# Mutational analysis of a nanobody designed against a Hymenobacter HEPN domain-containing protein

The starting design was a nanobody (VHH) that sat against a mostly helical surface of a HEPN domain-containing protein from Hymenobacter, engaging it mainly through CDR2, CDR3 and the framework.

Target sequence: MLKADHIRYWKETAESDWLAAHDLFRANRHLQCLFFAHLTIEKLSKAHWVQDNVDDHPPRTHNIIRLWTATQLVASADHENTAADLNRFQLEGRYPDYQQVVSQQATEQYTRSLLQEAESLRLWLLSKLP

Starting nanobody: EVQLVESGGGLVQPGRSLTLSCAASGFTVSTYVMGWYRQAPGKQRELVAAIIRTRINYADSVKGRFTISRDNAKNSIYLQMNSLRPEDTALYYCAAEDRYSGQVYWGQGTQVTVSS

Predicted structure:
């Protein structure tokens, strides 16, 4: 698989997750919406990791900011804060009390606001990929 | 060691006010997601208010009556509770979440009882 094929894979699967996030928002599934919004940005960040590194297999981390440390991305403070906020919605392997906390914090207003910020970050990441 | 110590609970009459405090140590409150939760007997622990970086979230049941605030110099958060109602009776917990690790720390709780 060529480097370009890996980058395209991450971009295409991120787009699929972005569509899922919006479907879930419309269904009032706010926690799940933000889980897929995080996954979208994580996958685009992995595309950048592949673009900026010799290796085509990015780290298995779910931490968006950690992924960026090995890329040429220079994020604004607003984008870094959006990424940190999205990282909170990576739910795999979290204890039940953590999931209860973030679920209650994912109100419609919070989710709408963070989703709008995630769209700005998404467009920025896309603008720097082939 | 992360520690959270709540104070300021008590017995108050309906319509009165009360201020809860949470003193934090082992971390800086401005770098964590800080919040107040409450648990009434027989109910789940529920969100009251949270500061998520620059955003403040309130439960619908307390909007307009309760105010969360943060004092970085004292490394503390507060909950100003106005127009208290009997349904606000609960054990109130301070919580801190490390945004990067996702670890959540809880205080021991302070009892608020609203009764005639």
């Amino acid at each position: 698989m060529l480097k370009a094929d890996h980058i395209r894979y991450w971009k295409e699967t991120a787009e699929s997750d972005w569509l899922a996030a919006h479907d879930l928002f419309r269904a009032n599934r706010h926690l799940q919406c933000l889980f897929f919004a995080h996954l979208t940005i994580e996958k685009l960040s992995k595309a950048h990791w592949v673009q900026d590194n010799v290796d085509d297999h990015p780290p298995r981390t779910h931490n968006i900011i950690r992924l960026w440390t090995a890329t040429q991305l220079v994020a604004s403070a607003d984008h870094e804060n959006t990424a940190a906020d999205l990282n909170r919605f990576q739910l795999e392997g979290r204890y039940p009390d953590y999931q209860q906390v973030v679920s209650q914090q994912a109100t419609e207003q919070y989710t709408r606001s963070l989703l709008q910020e995630a769209e700005s970050l998404r467009l920025w990441l896309l603008s720097k990929l082939p | 060691e992360v520690q959270l110590v709540e104070s300021g609970g008590g017995l108050v009459q309906p319509g009165r006010s009360l201020t809860l405090s949470c003193a934090a140590s082992g971390f800086t409150v401005s770098t964590y997601v800080m919040g107040w939760y409450r648990q009434a007997p027989g109910k789940q622990r529920e969100l009251v208010a949270a500061i998520i970086r620059t955003r403040i979230n309130y439960a619908d049941s307390v909007k307009g009556r309760f105010t969360i605030s943060r004092d970085n110099a004292k490394n503390s958060i507060y909950l100003q509770m106005n127009s208290l109602r009997p349904e606000d009776t609960a054990l109130y917990y301070c919580a801190a979440e490390d945004r990067y690790s996702g670890q959540v720390y809880w205080g021991q709780g302070t009892q608020v009882t609203v009764s005639s």

All structures were computed, and each effect reflects a model's assessment of the interface rather than a measurement. Residues are numbered sequentially along each chain, not by an antibody scheme.

Charged contacts formed one part of the interface. Binder Arg53 and Arg55 made salt bridges with target Asp85 and Glu117, and binder Arg99 also paired with Asp85. Target Arg88 paired with binder Glu97 and lay against binder Val33.

Packing and hydrogen bonds formed the rest. Binder Tyr37 and Trp106 covered target Val101, binder Val104 met target Tyr98, and binder Ile52 rested on target Gln105 and Tyr110. Binder Arg45 and Leu47 made backbone hydrogen bonds to target Gln104, while binder Asn57 bonded to the backbone of target Gln105.

Each trial mutated the best nanobody so far, termed the reference.

## 1. Y100R

For the Y100R variant, the predicted binding affinity held steady. Tyr100 in CDR3 had only grazed target Asn63, Ile65 and Ala84, and arginine found no lasting partner. Binder Leu47 also lost its packing with target Gln105. The tyrosine appeared to contribute little, and the starting design remained the reference.

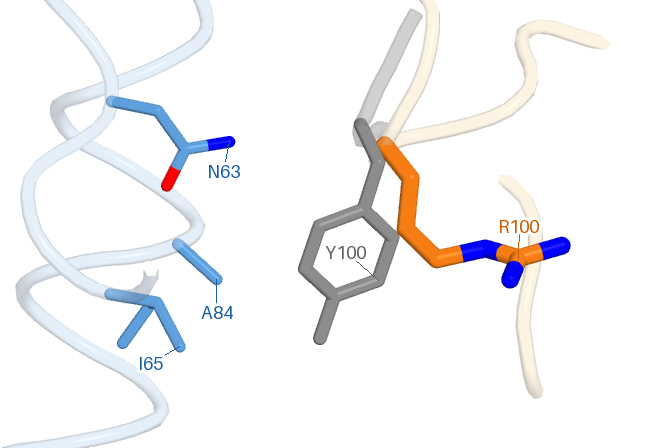
Y100R near target Asn63, Ile65 and Ala84, with the old side chain in gray, the new one in orange and target residues in blue. Each close-up shows one of several predicted models, with close polar atoms joined by dashes; some don't hold up in repeat predictions, and the text doesn't count them.

## 2. E97M

Computed binding for E97M was essentially unaltered. In CDR3, Glu97 had formed a salt bridge with target Arg88 and a hydrogen bond to Tyr98, whereas methionine packed against target Tyr98, Val101 and Val102. Binder Tyr37 and Leu47 lost contacts with target Gln105, as did binder Val104 with target Tyr98. The new hydrophobic packing may have offset these losses. The mutation was not kept.

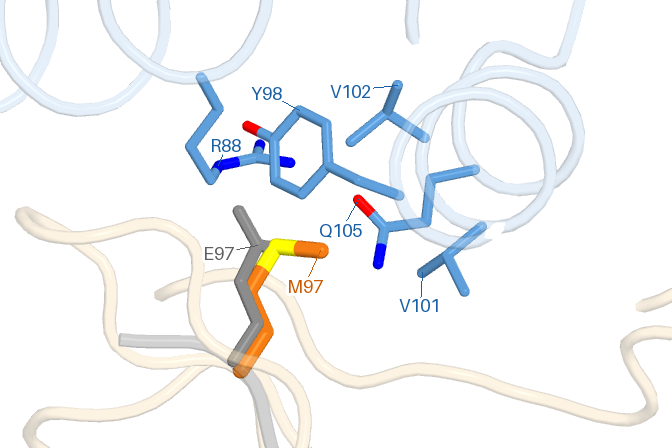
E97M with target Arg88, Tyr98, Val101 and Val102.

## 3. S101K

With S101K, binding was predicted to be better. Ser101 in CDR3 had made only marginal contact with Arg94 in a target loop, and Lys101 formed a backbone hydrogen bond to it. Because both side chains are positive, the gain more plausibly came from backbone positioning than from charge. This variant became the reference.

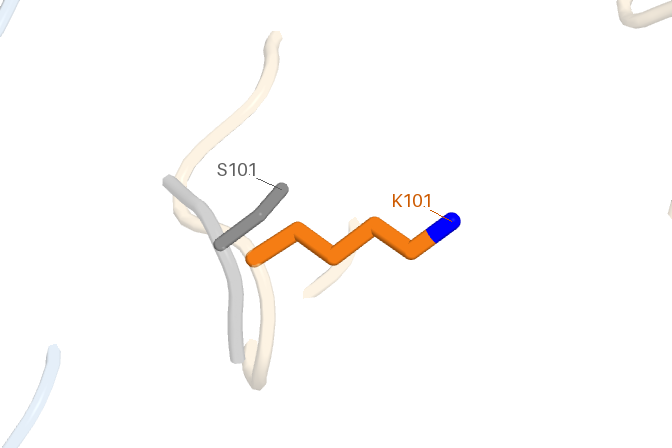
S101K, with no target residue near enough to be drawn.

## 4. G102D

For G102D, the modelled affinity stayed level. Gly102 in CDR3 had brushed target Arg94 and Tyr98, and aspartate packed against Arg94 and formed a salt bridge. The cost of desolvating the charges or losing glycine's flexibility may have cancelled the benefit. The reference was unchanged.

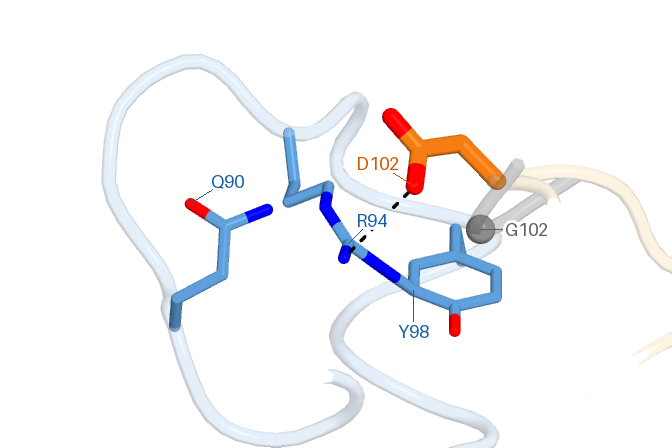
G102D with target Gln90, Arg94 and Tyr98.

## 5. R53L

The computation for R53L showed little change in binding. Leucine at this CDR2 position gave up packing with target Asn81 and salt bridges with Asp85 and Glu117, and simply rested against Asp85. In CDR3, Arg99 lost its salt bridge and Tyr100 its contact with target Ala84, while Gln103 and Val104 gained packing with target Tyr95 and Asp97, respectively. The salt bridges were apparently dispensable or compensated for. Arg53 was retained.

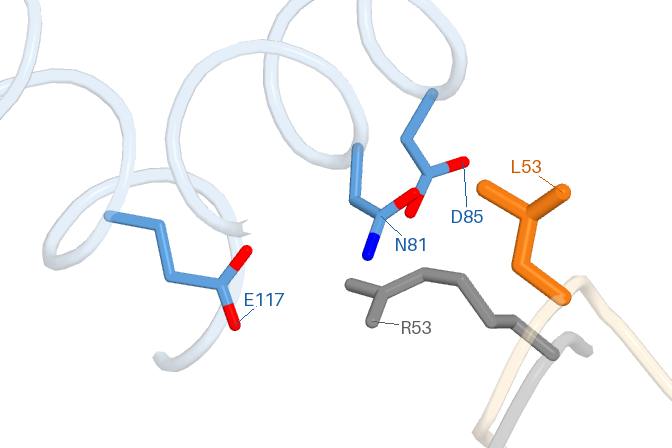
R53L with target Asn81, Asp85 and Glu117.

## 6. V29I/E97W

With V29I/E97W, binding was expected to be far poorer. Val29 in CDR1 had no stable target contact, while binder Glu97 had engaged target Arg88 and Tyr98. The variant could not be placed reliably, leaving no new contacts to interpret. Tryptophan may have been too bulky, but its effect was not separable from that of V29I. Both were discarded.

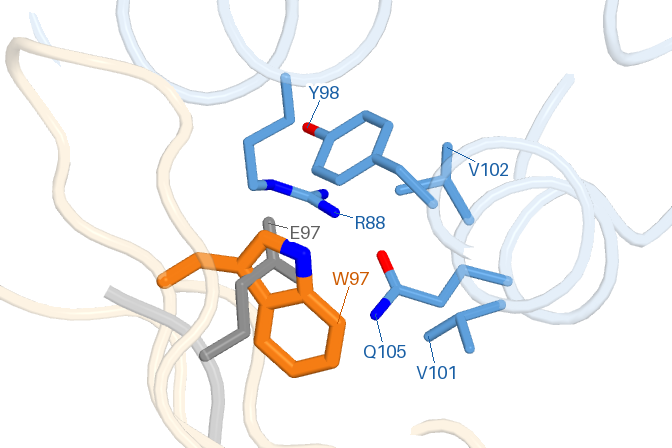
E97W with target Arg88, Tyr98, Val101 and Gln105.

## 7. E97D/Q103V

For the E97D/Q103V variant, the predicted affinity improved. In CDR3, the shorter Asp97 kept the salt bridge to target Arg88 and the packing with Tyr98, though not the hydrogen bond. Binder residue 103 only skimmed target Tyr98 before and after, and binder Leu47 lost its packing with target Gln105. These contacts did not explain the gain, and neither mutation could be credited alone. Both entered the reference alongside S101K.

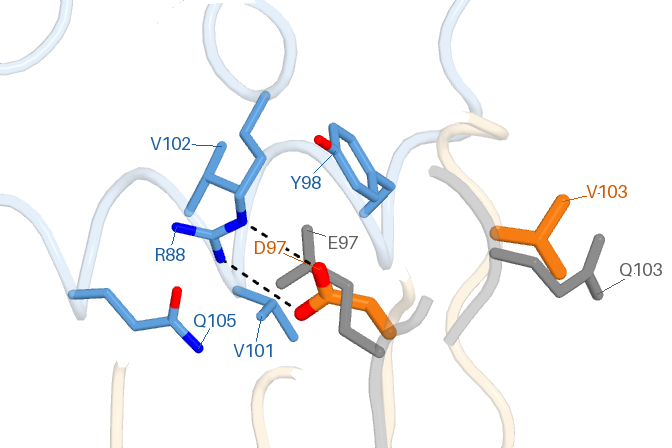
E97D/Q103V with target Arg88, Tyr98, Val101 and Gln105.

## 8. R55K

Computed binding for R55K matched the reference closely. In that reference, Arg55 of CDR2 packed against target Tyr110, hydrogen-bonded to Ser113 and paired with Glu117. Lysine, also long and positive, reproduced all three contacts and added packing with Ser113, which probably accounts for the similar result. It was not adopted.

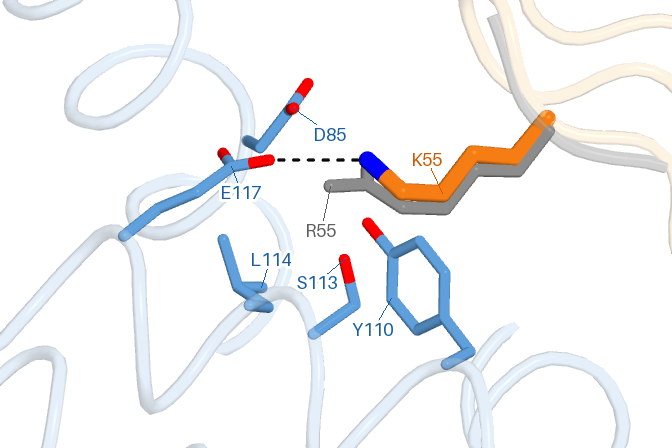
R55K with target Tyr110, Ser113 and Glu117.

## 9. Y100D/V104T

With Y100D/V104T in CDR3, binding was predicted to be poorer. Binder Val104 had packed against target Asp97, Tyr98 and Val101, which threonine touched only lightly. Binder Asp100 kept just one of tyrosine's faint contacts, with target Arg94, and binder Lys101 lost its backbone bond to that arginine. A hydroxyl may suit the packing site at 104 less well than a methyl, although Y100D could also have contributed. The pair was dropped.

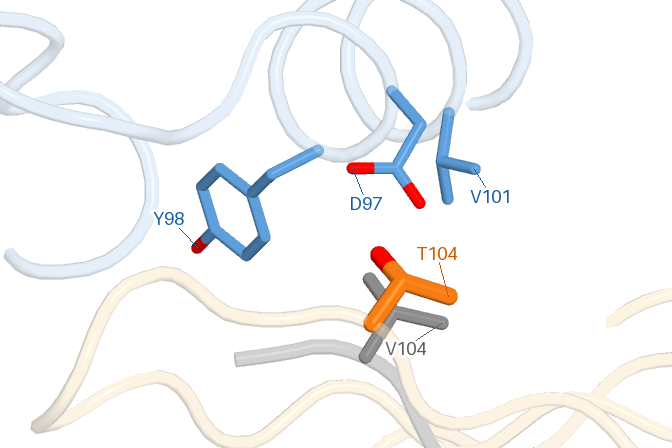
V104T with target Asp97, Tyr98 and Val101.

## 10. N57K

For N57K, the modelled affinity declined sharply. Asn57 in CDR2 had hydrogen-bonded to the backbone of target Gln105, and the lysine variant gave no dependable binding geometry. A long, charged side chain may fit poorly where a compact amide approached the target's main chain. Asn57 stayed.

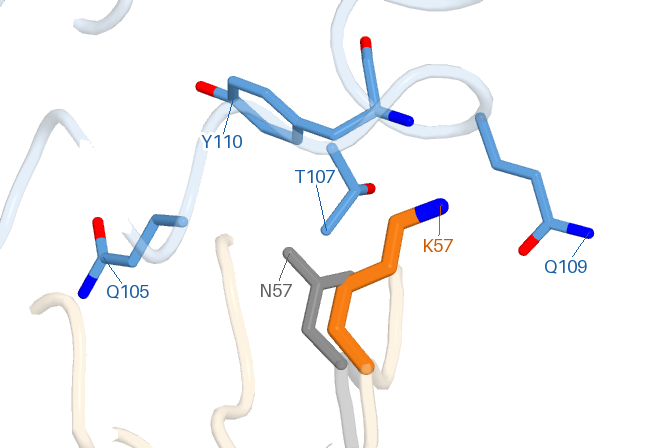
N57K with target Gln105, Thr107, Gln109 and Tyr110.

## 11. Y100V

The computation for Y100V indicated unaltered binding. Tyr100 of CDR3 had made glancing contacts with target Asn63, Ile65, Ala84, Asn87 and Arg94, whereas Val100 made a backbone hydrogen bond to Arg94. Together with Y100R, this suggested that the position did not need an aromatic ring. The reference stood.

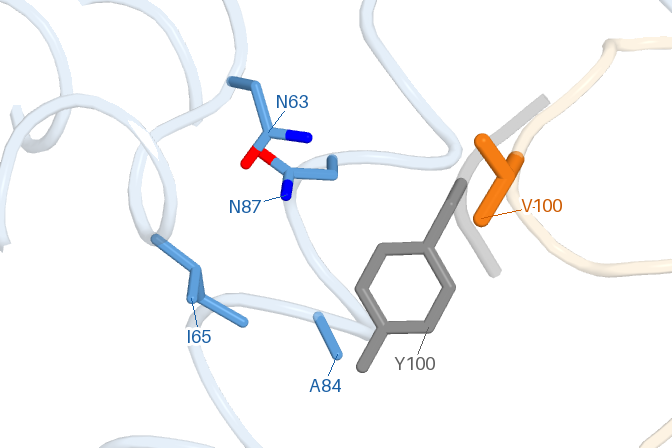
Y100V with target Asn63, Ile65, Ala84 and Asn87.

## 12. V33F

With V33F, binding was expected to be poorer. Phenylalanine at this CDR1 position lay against target Arg88, as valine had, but binder Lys101 lost its backbone bond to target Arg94. The larger side chain may have displaced CDR3. Valine was retained.

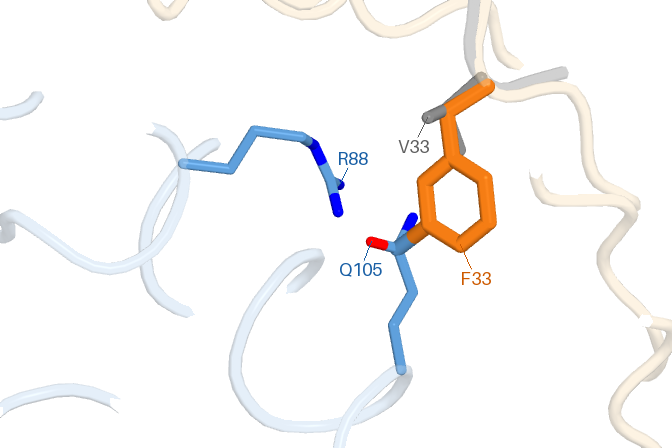
V33F with target Arg88 and Gln105.

## 13. V33A/D97E

For the V33A/D97E variant, the predicted affinity declined. Binder Ala33 scarcely reached target Arg88, while Glu97 kept the salt bridge, packed against that arginine and regained the hydrogen bond to target Tyr98. Packing with target Gln105 shifted from binder Ile52 to Leu47 and Ala50, and binder Asn57 gained a bond to target Thr107. Losing valine's packing, reversing E97D, or both may have outweighed the added contacts. Neither mutation was kept.

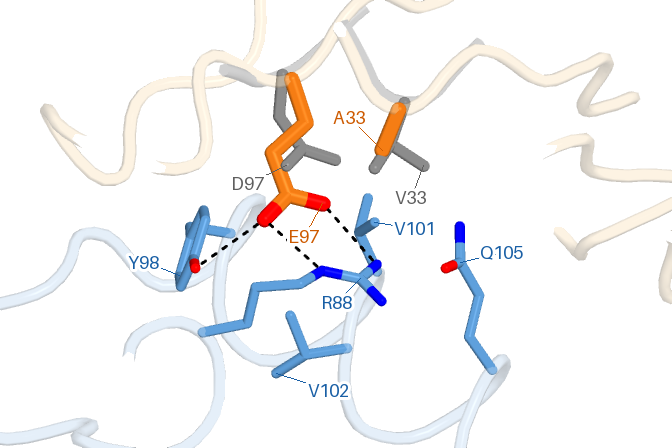
V33A/D97E with target Arg88, Tyr98 and Gln105.

## 14. V33W/N57V

Computed binding for V33W/N57V was weaker. Binder Trp33 still met target Arg88, while Val57 replaced asparagine's bond to the target Gln105 backbone with packing against Tyr110. In CDR3, Arg99 lost its packing with target Arg88 and Lys101 its bond to target Arg94. The latter loss echoed V33F and suggested crowding, though the missing amide at 57 may also have mattered. The pair was rejected.

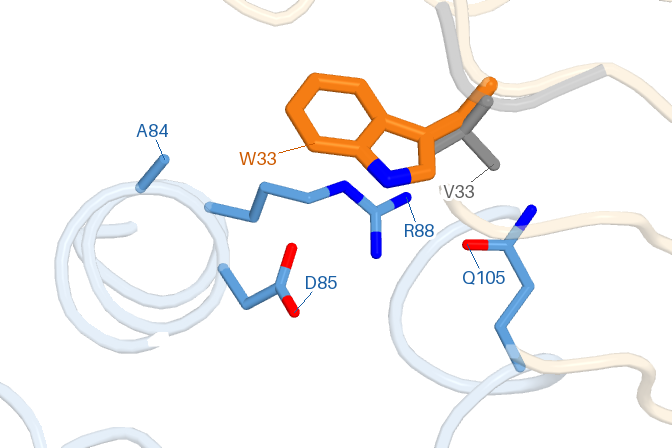
V33W with target Ala84, Asp85, Arg88 and Gln105.

## 15. V104H

With V104H, binding was predicted to be much poorer. Valine at this CDR3 position had contacted target Asp97, Tyr98 and Val101, but histidine retained only Val101. Framework Trp106 also lost a hydrogen bond to target Asp97. In line with the threonine-containing variant, the site appeared to prefer a compact nonpolar residue, and Val104 remained.

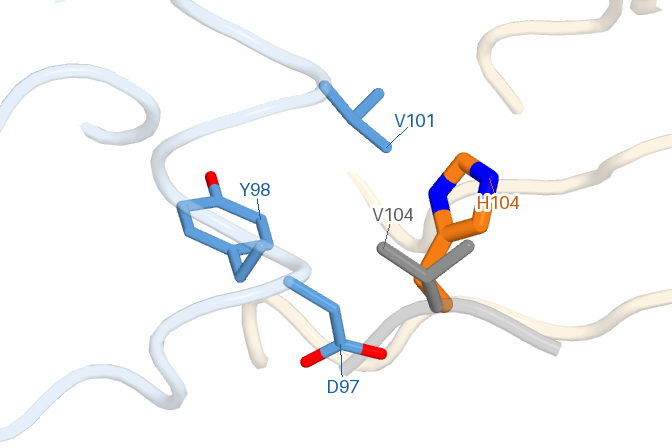
V104H with target Asp97, Tyr98 and Val101.

## 16. V33I/D97I

For V33I/D97I, the modelled affinity fell steeply. Binder Ile33 preserved the packing with target Arg88. Binder Ile97 lost aspartate's salt bridge to target Arg88 and its contact with Tyr98, touching target Val101 instead. Since methionine had been tolerated at 97 earlier, charge loss alone seemed an incomplete explanation, and isoleucine's branched shape or added bulk at 33 may have contributed. The reference was kept.

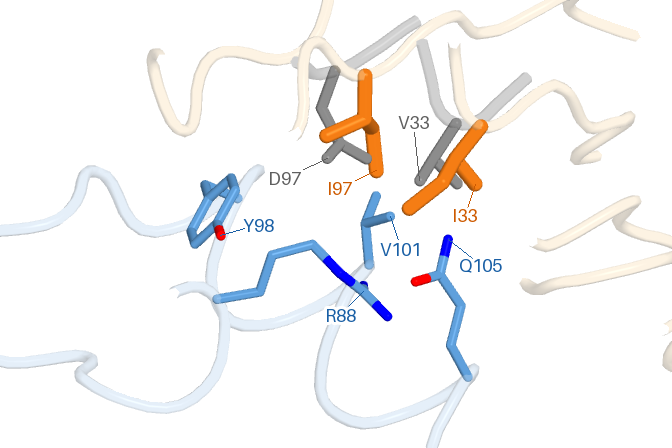
V33I/D97I with target Arg88, Tyr98 and Val101.

## 17. R55F

The computation for R55F gave tighter binding. Phenylalanine in CDR2 gave up arginine's salt bridge to target Glu117 and hydrogen bond to Ser113, but extended the packing from target Tyr110 to Gln109 and Ser113. Binder Asn57 also gained a hydrogen bond to target Thr107. Given the neutral result with lysine, this helical patch seemed to reward a flat hydrophobic ring more than a positive charge. The variant became the reference.

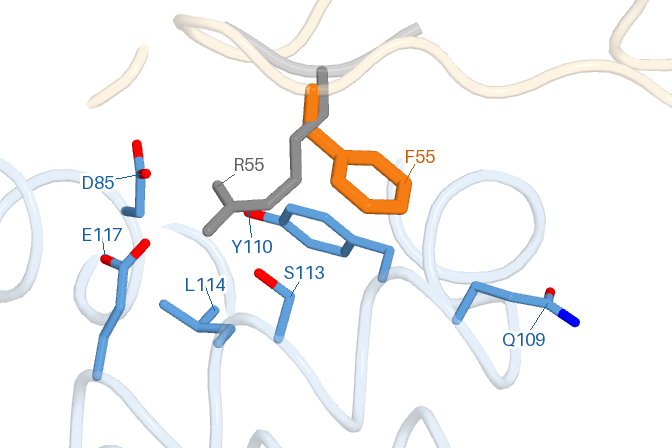
R55F with target Gln109, Tyr110, Ser113 and Glu117.

## Final design and target preferences

The best design carried R55F/E97D/S101K/Q103V. It was predicted to bind far better than the starting nanobody, with moderate confidence in the modelled interface.

Final nanobody: EVQLVESGGGLVQPGRSLTLSCAASGFTVSTYVMGWYRQAPGKQRELVAAIIRTFINYADSVKGRFTISRDNAKNSIYLQMNSLRPEDTALYYCAADDRYKGVVYWGQGTQVTVSS

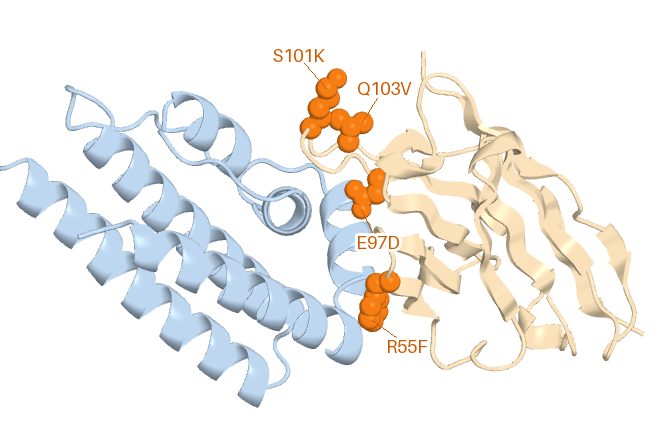
The final complex, with the target in pale blue, the binder in pale orange and side chains that differ from the start as orange spheres.

The predictions favored compact side chains around target Arg88, Tyr98 and Val101: valine at binder positions 33 and 104, and aspartate at 97, whose benefit was seen only together with Val103. In CDR2, they favored an aromatic ring at 55 against target Tyr110 and asparagine at 57 for hydrogen bonds to target Gln105 and Thr107. Lysine was preferred over serine at binder position 101, although its bond to target Arg94 was not among the final contacts. Binder Tyr37, Arg45, Leu47, Ala50, Ile52, Arg99 and Trp106 also supported the interface but were never varied.

The predictions argued most directly against phenylalanine at binder position 33, lysine at 57 and histidine at 104. Paired mutations also cautioned against other size changes at 33, tryptophan or isoleucine at 97, and threonine at 104. Single substitutions at 53, 100 and 102 made little difference, even when salt bridges were gained or lost. Overall, predicted binding to this target favored well-fitted packing and preserved hydrogen bonds to its backbone over additional charge pairs.